Student: Which surface of the target does the binder cover? The target is the helix-turn-helix domain protein from Caldalkalibacillus thermarum, and the binder is a 77-residue minibinder.
Target: MHIGRRMAMIRRSLGVSQEWVAKGIVSRSHYSNIENGRYMPAPDVLELIAKKLNVPDKYLIEHNVPDRKLCR
Starting binder: SEEERRRRELERLKALSRRDPRRFGRIAEEHGSPAGVRLARNAMRVAEEISSPEEMAEFLEITRFLMSDQIARILAQ

Tutor: It covers a patch made of helix residues Arg5, Arg6, Met9, Ile10, Arg12, Ser13, Leu14, Leu53 and Tyr59, edged by loop residues such as Met1, Asn54, Val55 and Pro56. So the target offers a greasy strip flanked by positive charge, with a polar loop at one end. The binder answers with helices 2 and 3: Leu39, Val46, Phe59, Ile62, Phe65 and Leu66 supply greasy contact, while Glu49, Glu55 and Glu58 pair with Arg12, Arg5 and Arg6. Every structure and every binding effect we discuss is a model's computed output; no laboratory has measured any of it.

Student: The first trial is Asp69Arg, on the binder's helix 3. How does it fare?

Tutor: It ranks far better than the start and becomes the incumbent. Asp69 has no steady contact with the target, whereas Arg69 hydrogen-bonds to the target's Asn54, both side chain and backbone. Binder Glu61 also gains a salt bridge with Arg6 and contacts with Tyr59. The likely reason is reach: arginine is long and polar enough to meet the loop.

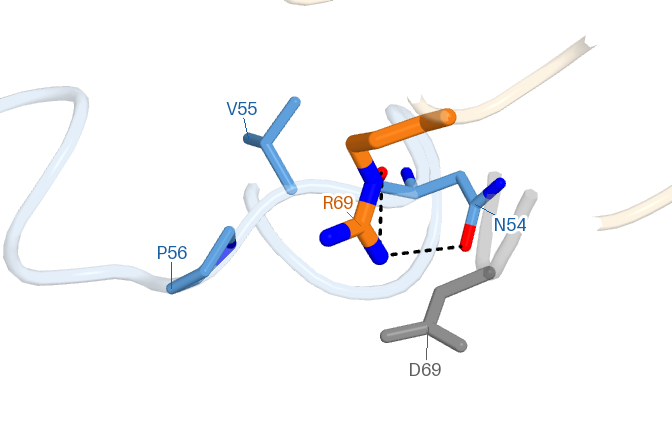
Asp69Arg, with the old side chain gray, the new one orange and target residues Asn54, Val55 and Pro56 blue; the old binder is laid onto the new pose. Each close-up shows one of several predicted models, with close polar atoms joined by dashes; the text follows the consensus of the predictions, so the two can differ.

Student: Next, Ala43Gln on helix 2?

Tutor: The calculation predicts it to be tolerated, with no real change, so the incumbent stays. Ala43 makes no steady contact, and Gln43 only grazes the target's Ser13. Meanwhile Glu61 loses its contacts with Arg6 and Tyr59. Perhaps a light polar touch is simply worth little here.

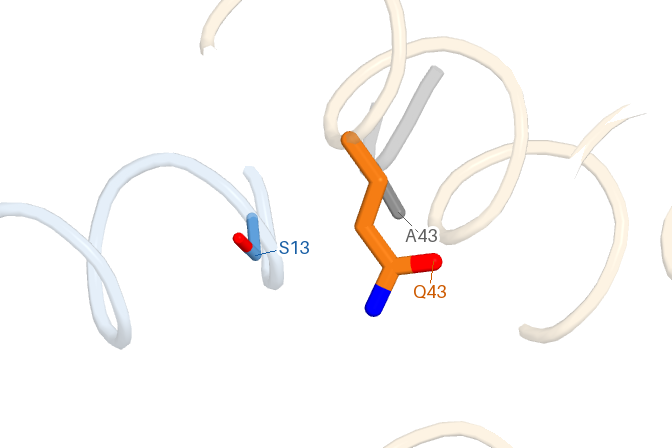
Ala43Gln beside target residue Ser13.

Student: Then Phe59Trp, on helix 3. What does a bigger aromatic do?

Tutor: It ranks worse, and the incumbent keeps Phe59. Both side chains rest against the target's Met9, so the direct contact survives. What disappears is Glu61's hydrogen bond and packing with the target's Tyr59. Tryptophan's extra bulk may fit less comfortably, though the contacts don't prove it.

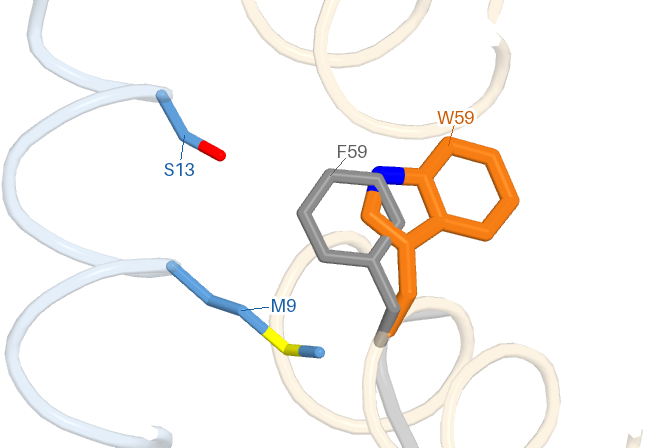
Phe59Trp near target residues Met9 and Ser13.

Student: Glu55Phe + Glu61Asp changes two acids on helix 3. What is the verdict?

Tutor: The pair is strongly disfavored by the calculation and is dropped. Glu55's salt bridge with the target's Arg5 gives way to Phe55 leaning on Met1 and Arg5. Glu61 loses its salt bridge with Arg6, and the shorter Asp61 just brushes Tyr59. Lost charge pairing probably hurts, but the trial can't say which swap matters more.

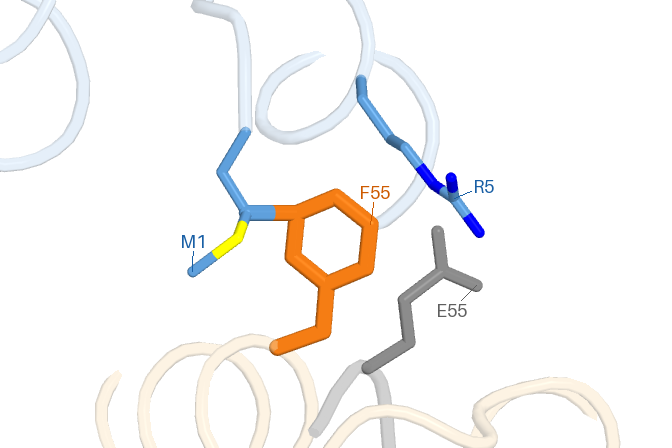
Glu55Phe near target residues Met1 and Arg5.

Student: And Val46Ile + Ile71Leu, one on helix 2 and one on helix 3?

Tutor: Together they are predicted to bind more tightly, a plain gain, and both are carried forward in the new incumbent. Val46 touches only the target's Arg12; Ile46 reaches Met9, Arg12 and Ser13. Position 71 has no steady contact either way. Isoleucine's larger greasy surface is a plausible cause, but Ile71Leu was not tested alone. Glu61's contacts with Tyr59 vanish here, so they aren't required for a gain.

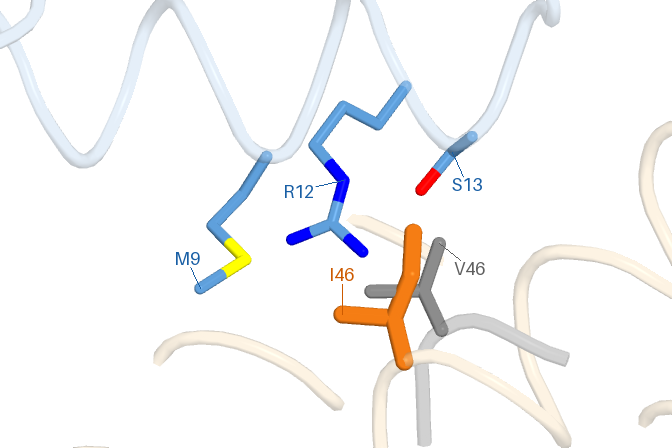
Val46Ile near target residues Met9, Arg12 and Ser13.

Student: Now three swaps on helix 3: Glu58Ile + Phe59Leu + Arg69Phe.

Tutor: The trio is predicted to be very damaging, so none is kept. Glu58 hydrogen-bonds to the backbone of the target's Met1; Ile58 can only press against that residue. Leu59 has a fainter hold on Met9 than Phe59. Phe69 still lies against Asn54 but gives up Arg69's hydrogen bonds to the backbone of Leu53 and Asn54. Lost polarity at 58 and 69 may contribute, but the blame can't be divided.

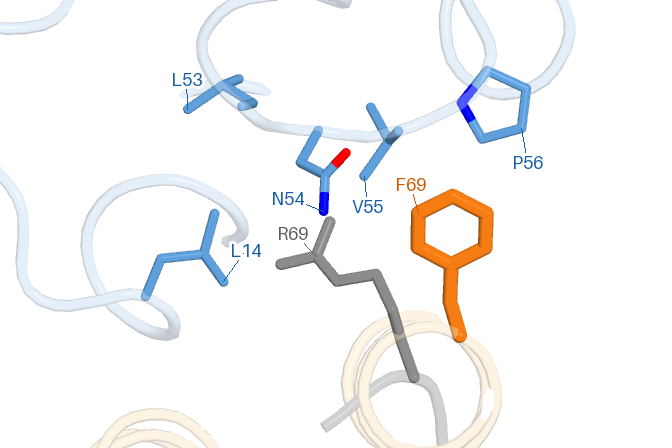
Arg69Phe near target residues Leu14, Leu53, Asn54, Val55 and Pro56.

Student: What about Ile46Pro on helix 2 with Phe59Ile on helix 3, so Ile46Pro + Phe59Ile?

Tutor: It ranks far worse, and the incumbent stands. The model can't place this variant reliably, so its new contacts can't be read. In the incumbent, Ile46 covers Met9, Arg12 and Ser13, and Phe59 covers Met9. Proline commonly disrupts helices, which may be part of the trouble, but Phe59Ile came along too.

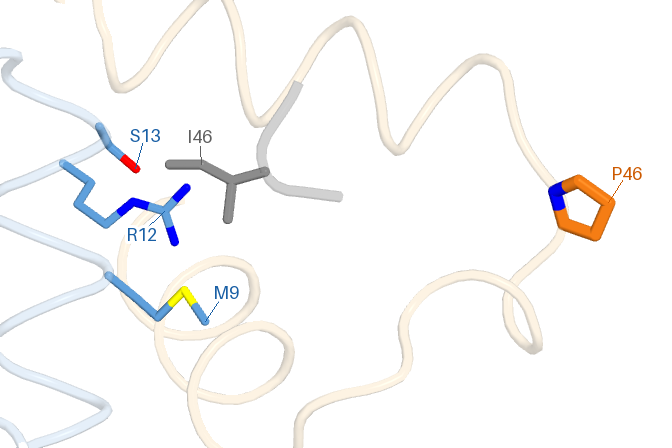
Ile46Pro near target residues Met9, Arg12 and Ser13, with the variant laid onto the earlier design's pose.

Student: Ile46Gln + Phe65Leu next, on helices 2 and 3?

Tutor: That pair is predicted to bind much more weakly; the incumbent is unchanged. Gln46 actually gains hydrogen bonds, to the backbone of the target's Met9 and to Ser13, while Leu65 keeps Phe65's neighbors, Val55 and Tyr59. Glu49's salt bridge with Arg12 is lost. One inference is that new hydrogen bonds don't repay the greasy contact given up at 46, though Phe65Leu may share the cost.

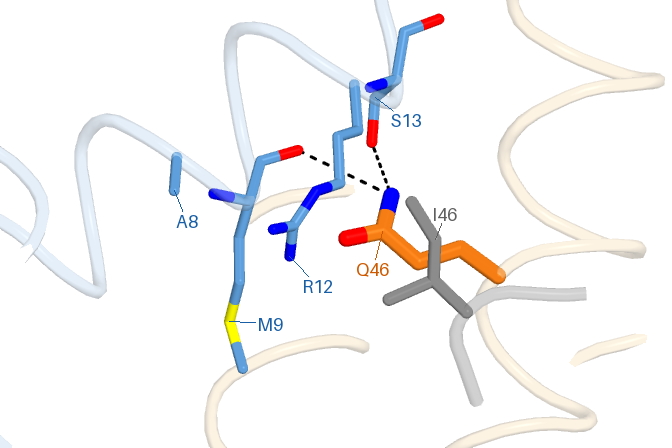
Ile46Gln near target residues Ala8, Met9, Arg12 and Ser13.

Student: Ile62Met on helix 3?

Tutor: The calculation sees no meaningful difference, so the incumbent remains. Ile62 sits against the target's Arg6, Ile10 and Tyr59; Met62 sits against Arg6, Met9 and Ile10. One greasy side chain replaces another of similar size, which fits the neutral result.

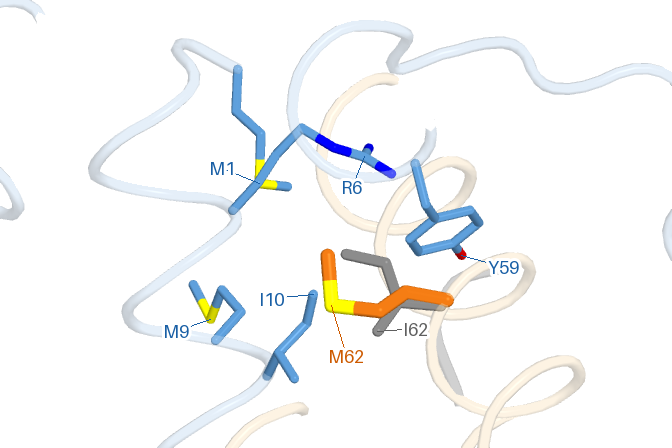
Ile62Met near target residues Met1, Arg6, Met9, Ile10 and Tyr59, with the old binder laid onto the new pose.

Student: Leu39Ser, on helix 2. Does a small polar residue work there?

Tutor: It is predicted to diminish binding sharply, and Leu39 stays. Leu39 nestles against the target's Ser13, while Ser39 makes a hydrogen bond to that residue's backbone. Elsewhere, Ile46 lets go of Met9 and Leu66 of Leu14. This swap stands alone, so the loss belongs to it, probably because serine offers too little greasy surface.

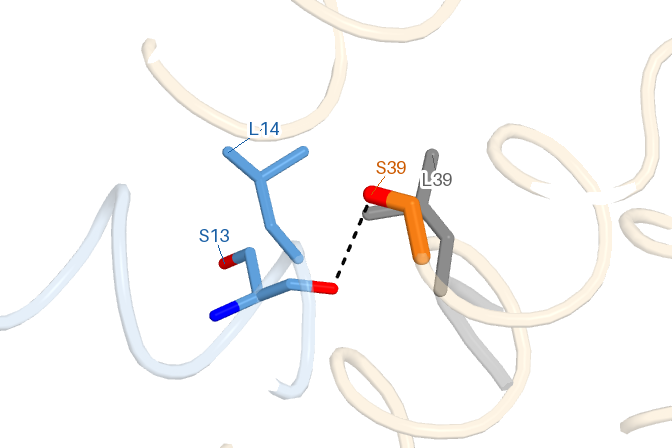
Leu39Ser near target residues Ser13 and Leu14.

Student: Glu49Asp, also on helix 2, keeps the charge but shortens the side chain.

Tutor: It is predicted to be tolerated, with no clear gain or loss, so the incumbent holds. Glu49 forms a salt bridge with the target's Arg12; Asp49 merely skims it, likely because it is shorter. Glu58 picks up a salt bridge with Arg6, which may offset the loss.

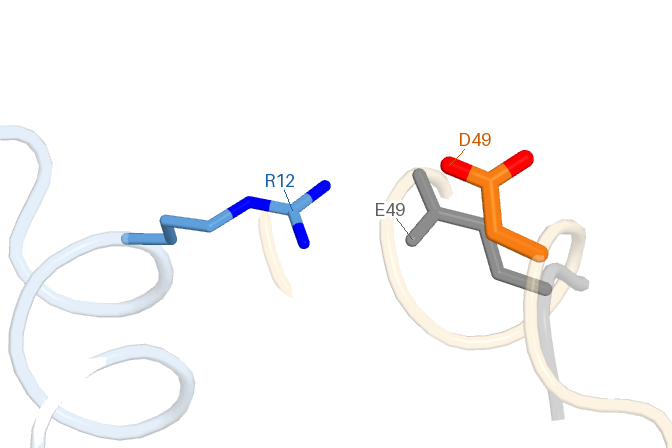
Glu49Asp near target residue Arg12.

Student: Leu39Tyr + Arg69Leu, on helices 2 and 3?

Tutor: Strongly disfavored, and neither swap is kept. Tyr39 rests on the target's Ser13 and Leu14, one neighbor more than Leu39 has. Leu69, however, only lightly meets Asn54 and Pro56, without Arg69's hydrogen bonds to the loop. Losing that polar grip is a reasonable suspect, but Leu39Tyr isn't cleared.

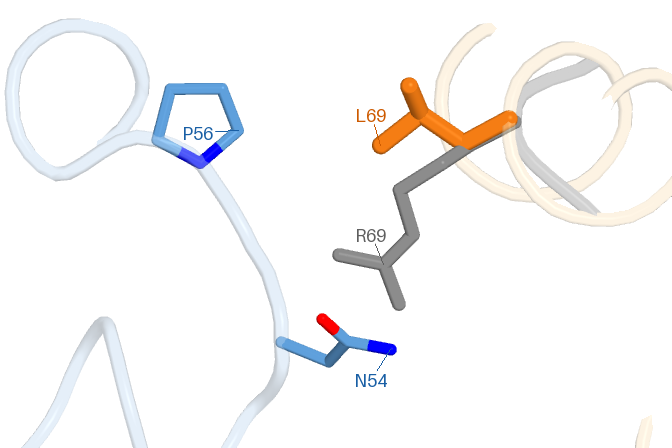
Arg69Leu near target residues Asn54 and Pro56, with the old binder laid onto the new pose.

Student: Glu55Asp on helix 3?

Tutor: This one ranks level with the incumbent, which stays in place. Asp55 keeps both the salt bridge with the target's Arg5 and the contact with Met1. Since the negative charge is preserved, a neutral result makes sense.

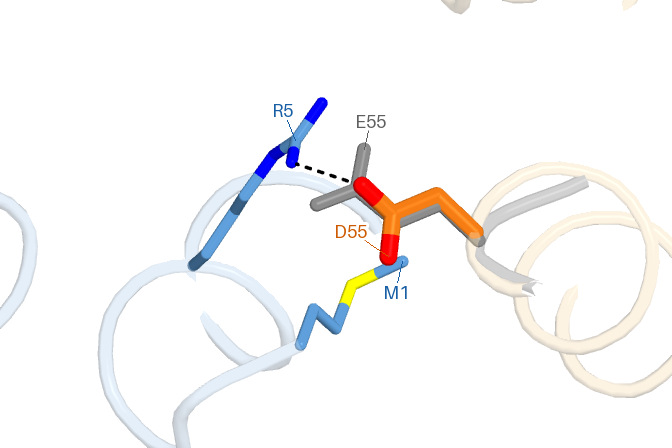
Glu55Asp near target residues Met1 and Arg5.

Student: Phe59Glu + Ile62Val, both on helix 3?

Tutor: The calculation predicts a large loss, so both are dropped. Glu59 hydrogen-bonds to the target's Ser13 but abandons Met9, and Val62 keeps Ile10 while releasing Arg6 and Tyr59. A charged residue probably suits the greasy spot by Met9 poorly; the smaller valine may add to the damage.

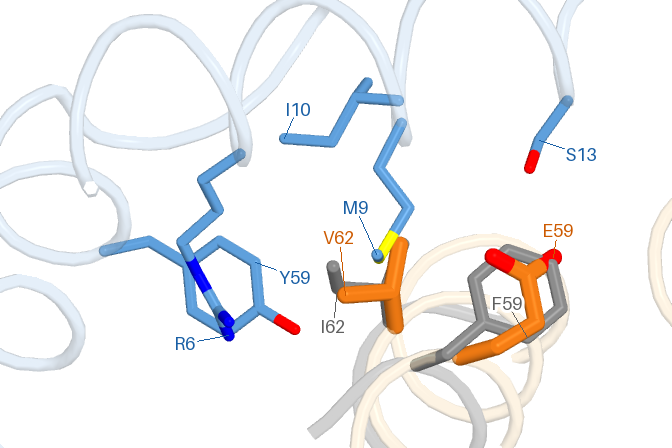
Ile62Val and Phe59Glu near target residues Arg6, Met9, Ile10, Ser13 and Tyr59.

Student: Asn42Leu + Glu61Phe + Thr63Ser, spread over helices 2 and 3?

Tutor: It ranks far worse, and the incumbent survives. Again the variant's modelled position is too uncertain to read contacts from. In the incumbent, Asn42 hydrogen-bonds to the backbone of the target's Arg12 and Ser13, which leucine's side chain cannot do. That may matter, but three swaps arrive together and none can be singled out.

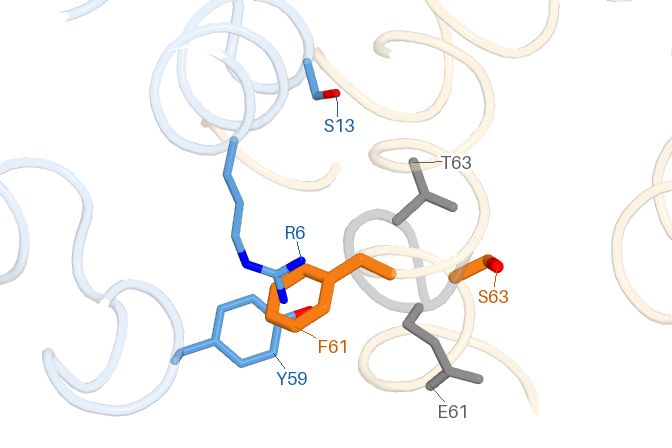
Glu61Phe and Thr63Ser near target residues Arg6, Ser13 and Tyr59, with the variant laid onto the earlier design's pose.

Student: Arg22Glu on helix 1, with Phe65Tyr and Arg73Lys on helix 3: Arg22Glu + Phe65Tyr + Arg73Lys?

Tutor: The set is predicted to be advantageous, a plain improvement, and all three enter the new incumbent. Position 22 has no steady contact before or after, and residue 73 skims the target's Asn54 either way. Tyr65 stays on Tyr59 but leaves Val55, while Glu61 regains contact with Tyr59. Tyrosine keeps the aromatic ring, yet the contacts don't show which swap helps.

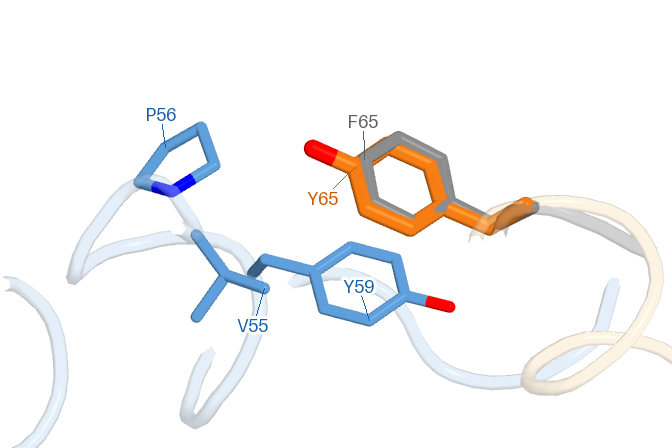
Phe65Tyr near target residues Val55, Pro56 and Tyr59, with the old binder laid onto the new pose.

Student: Ala43Gln + Ile62Met brings back two earlier swaps, now on this incumbent.

Tutor: Together they rank worse, and the incumbent keeps Ala43 and Ile62. Gln43 again grazes the target's Ser13, and Met62 adds Met9 to its neighbors. But Glu61 loses its salt bridge with Arg6 and its contacts with Tyr59, a possible cause. Each swap was neutral alone on an earlier incumbent, so neutral swaps needn't stay neutral when combined on a new background.

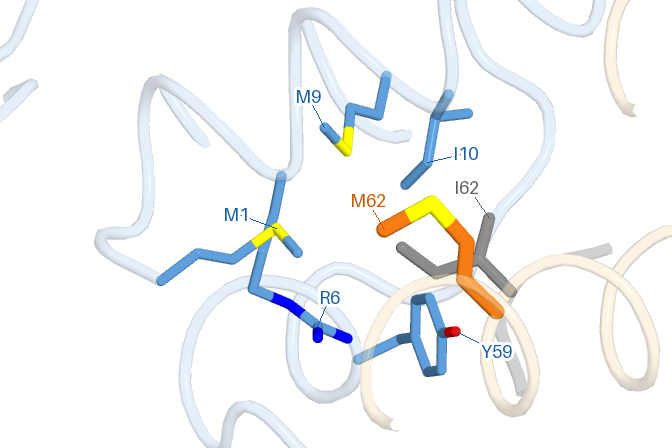
Ile62Met near target residues Met1, Arg6, Met9, Ile10 and Tyr59.

Student: Glu9Met, on helix 1, away from the interface?

Tutor: It is predicted to be highly damaging, so Glu9 stays. Neither side chain has a steady contact with the target, and the contacts don't explain the result. Trading a charge for a greasy side chain might disturb the binder itself, but that is only a guess.

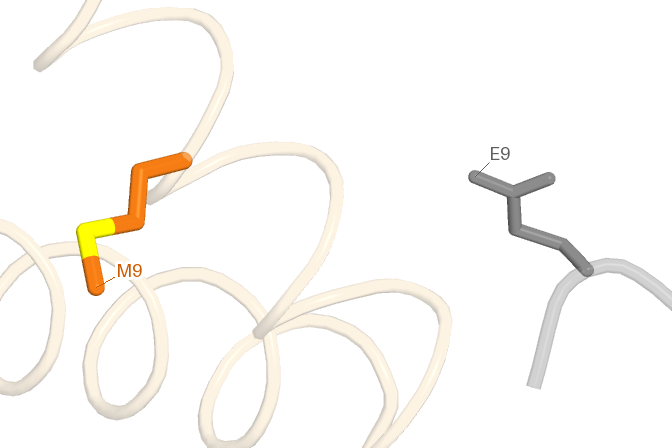
Glu9Met, with no target residue close enough to be drawn.

Student: And Ala43Gln + Phe59Tyr + Ile62Met?

Tutor: This set is disfavored too, and the incumbent stands. The binder's Tyr59 still meets the target's Met9, as Phe59 does. Glu55 and Glu58 lose Met1, and Glu61 loses its salt bridge with Arg6. Weaker charge pairing may contribute, but no single swap can be blamed.

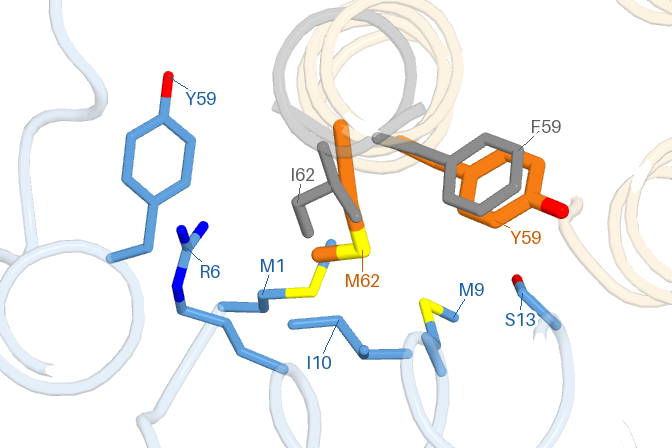
Ile62Met and Phe59Tyr near target residues Met1, Arg6, Met9, Ile10, Ser13 and Tyr59.

Student: So which design ends up on top?

Tutor: The incumbent from the Arg22Glu + Phe65Tyr + Arg73Lys trial, which also carries Asp69Arg, Val46Ile and Ile71Leu. It ranks far better than the start, and its modelled pose is a confident one.
Final binder: SEEERRRRELERLKALSRRDPERFGRIAEEHGSPAGVRLARNAMRIAEEISSPEEMAEFLEITRYLMSRQLAKILAQ

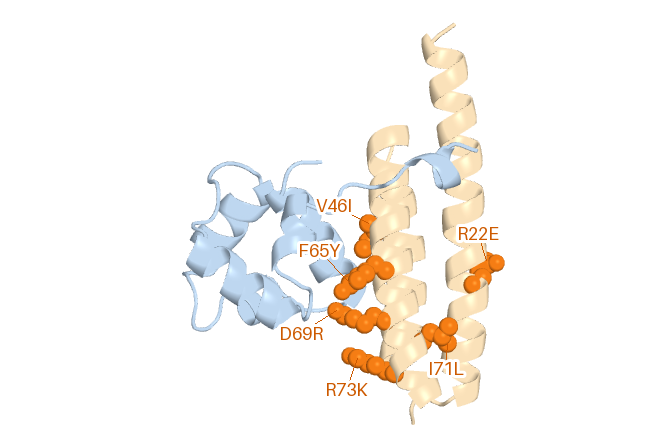
The whole final complex, target pale blue and binder pale orange, with the side chains that differ from the start as orange spheres.

Student: What, then, does this target want from a binder?

Tutor: The predictions favor a greasy core on helices 2 and 3. Leu39 is the clearest case, since serine alone costs a lot. Phe59 suits Met9: tryptophan alone ranks worse, and every other replacement appears in a losing group. Isoleucine looks good at 46, and glutamine or proline there only appears in losing pairs. Position 62 accepts methionine in one background, but not alongside Gln43 in a later one. At 65, an aromatic residue is the safer choice.

Around that core, the predictions favor acids facing the target's arginines: 55 and 49 tolerate aspartate for glutamate, while Glu58 and Glu61 are best kept, with the caveat that their replacements were only tried in groups. Asn42 carries the same caveat. At the loop, Arg69 is the best-supported swap; a long, polar side chain there can hydrogen-bond around Asn54.

What to avoid, by the same predictions, is giving up greasy contact for a new hydrogen bond at 39, and probably at 46 and 59. It also pays to be wary of changing residues that never touch the target, as Glu9 shows.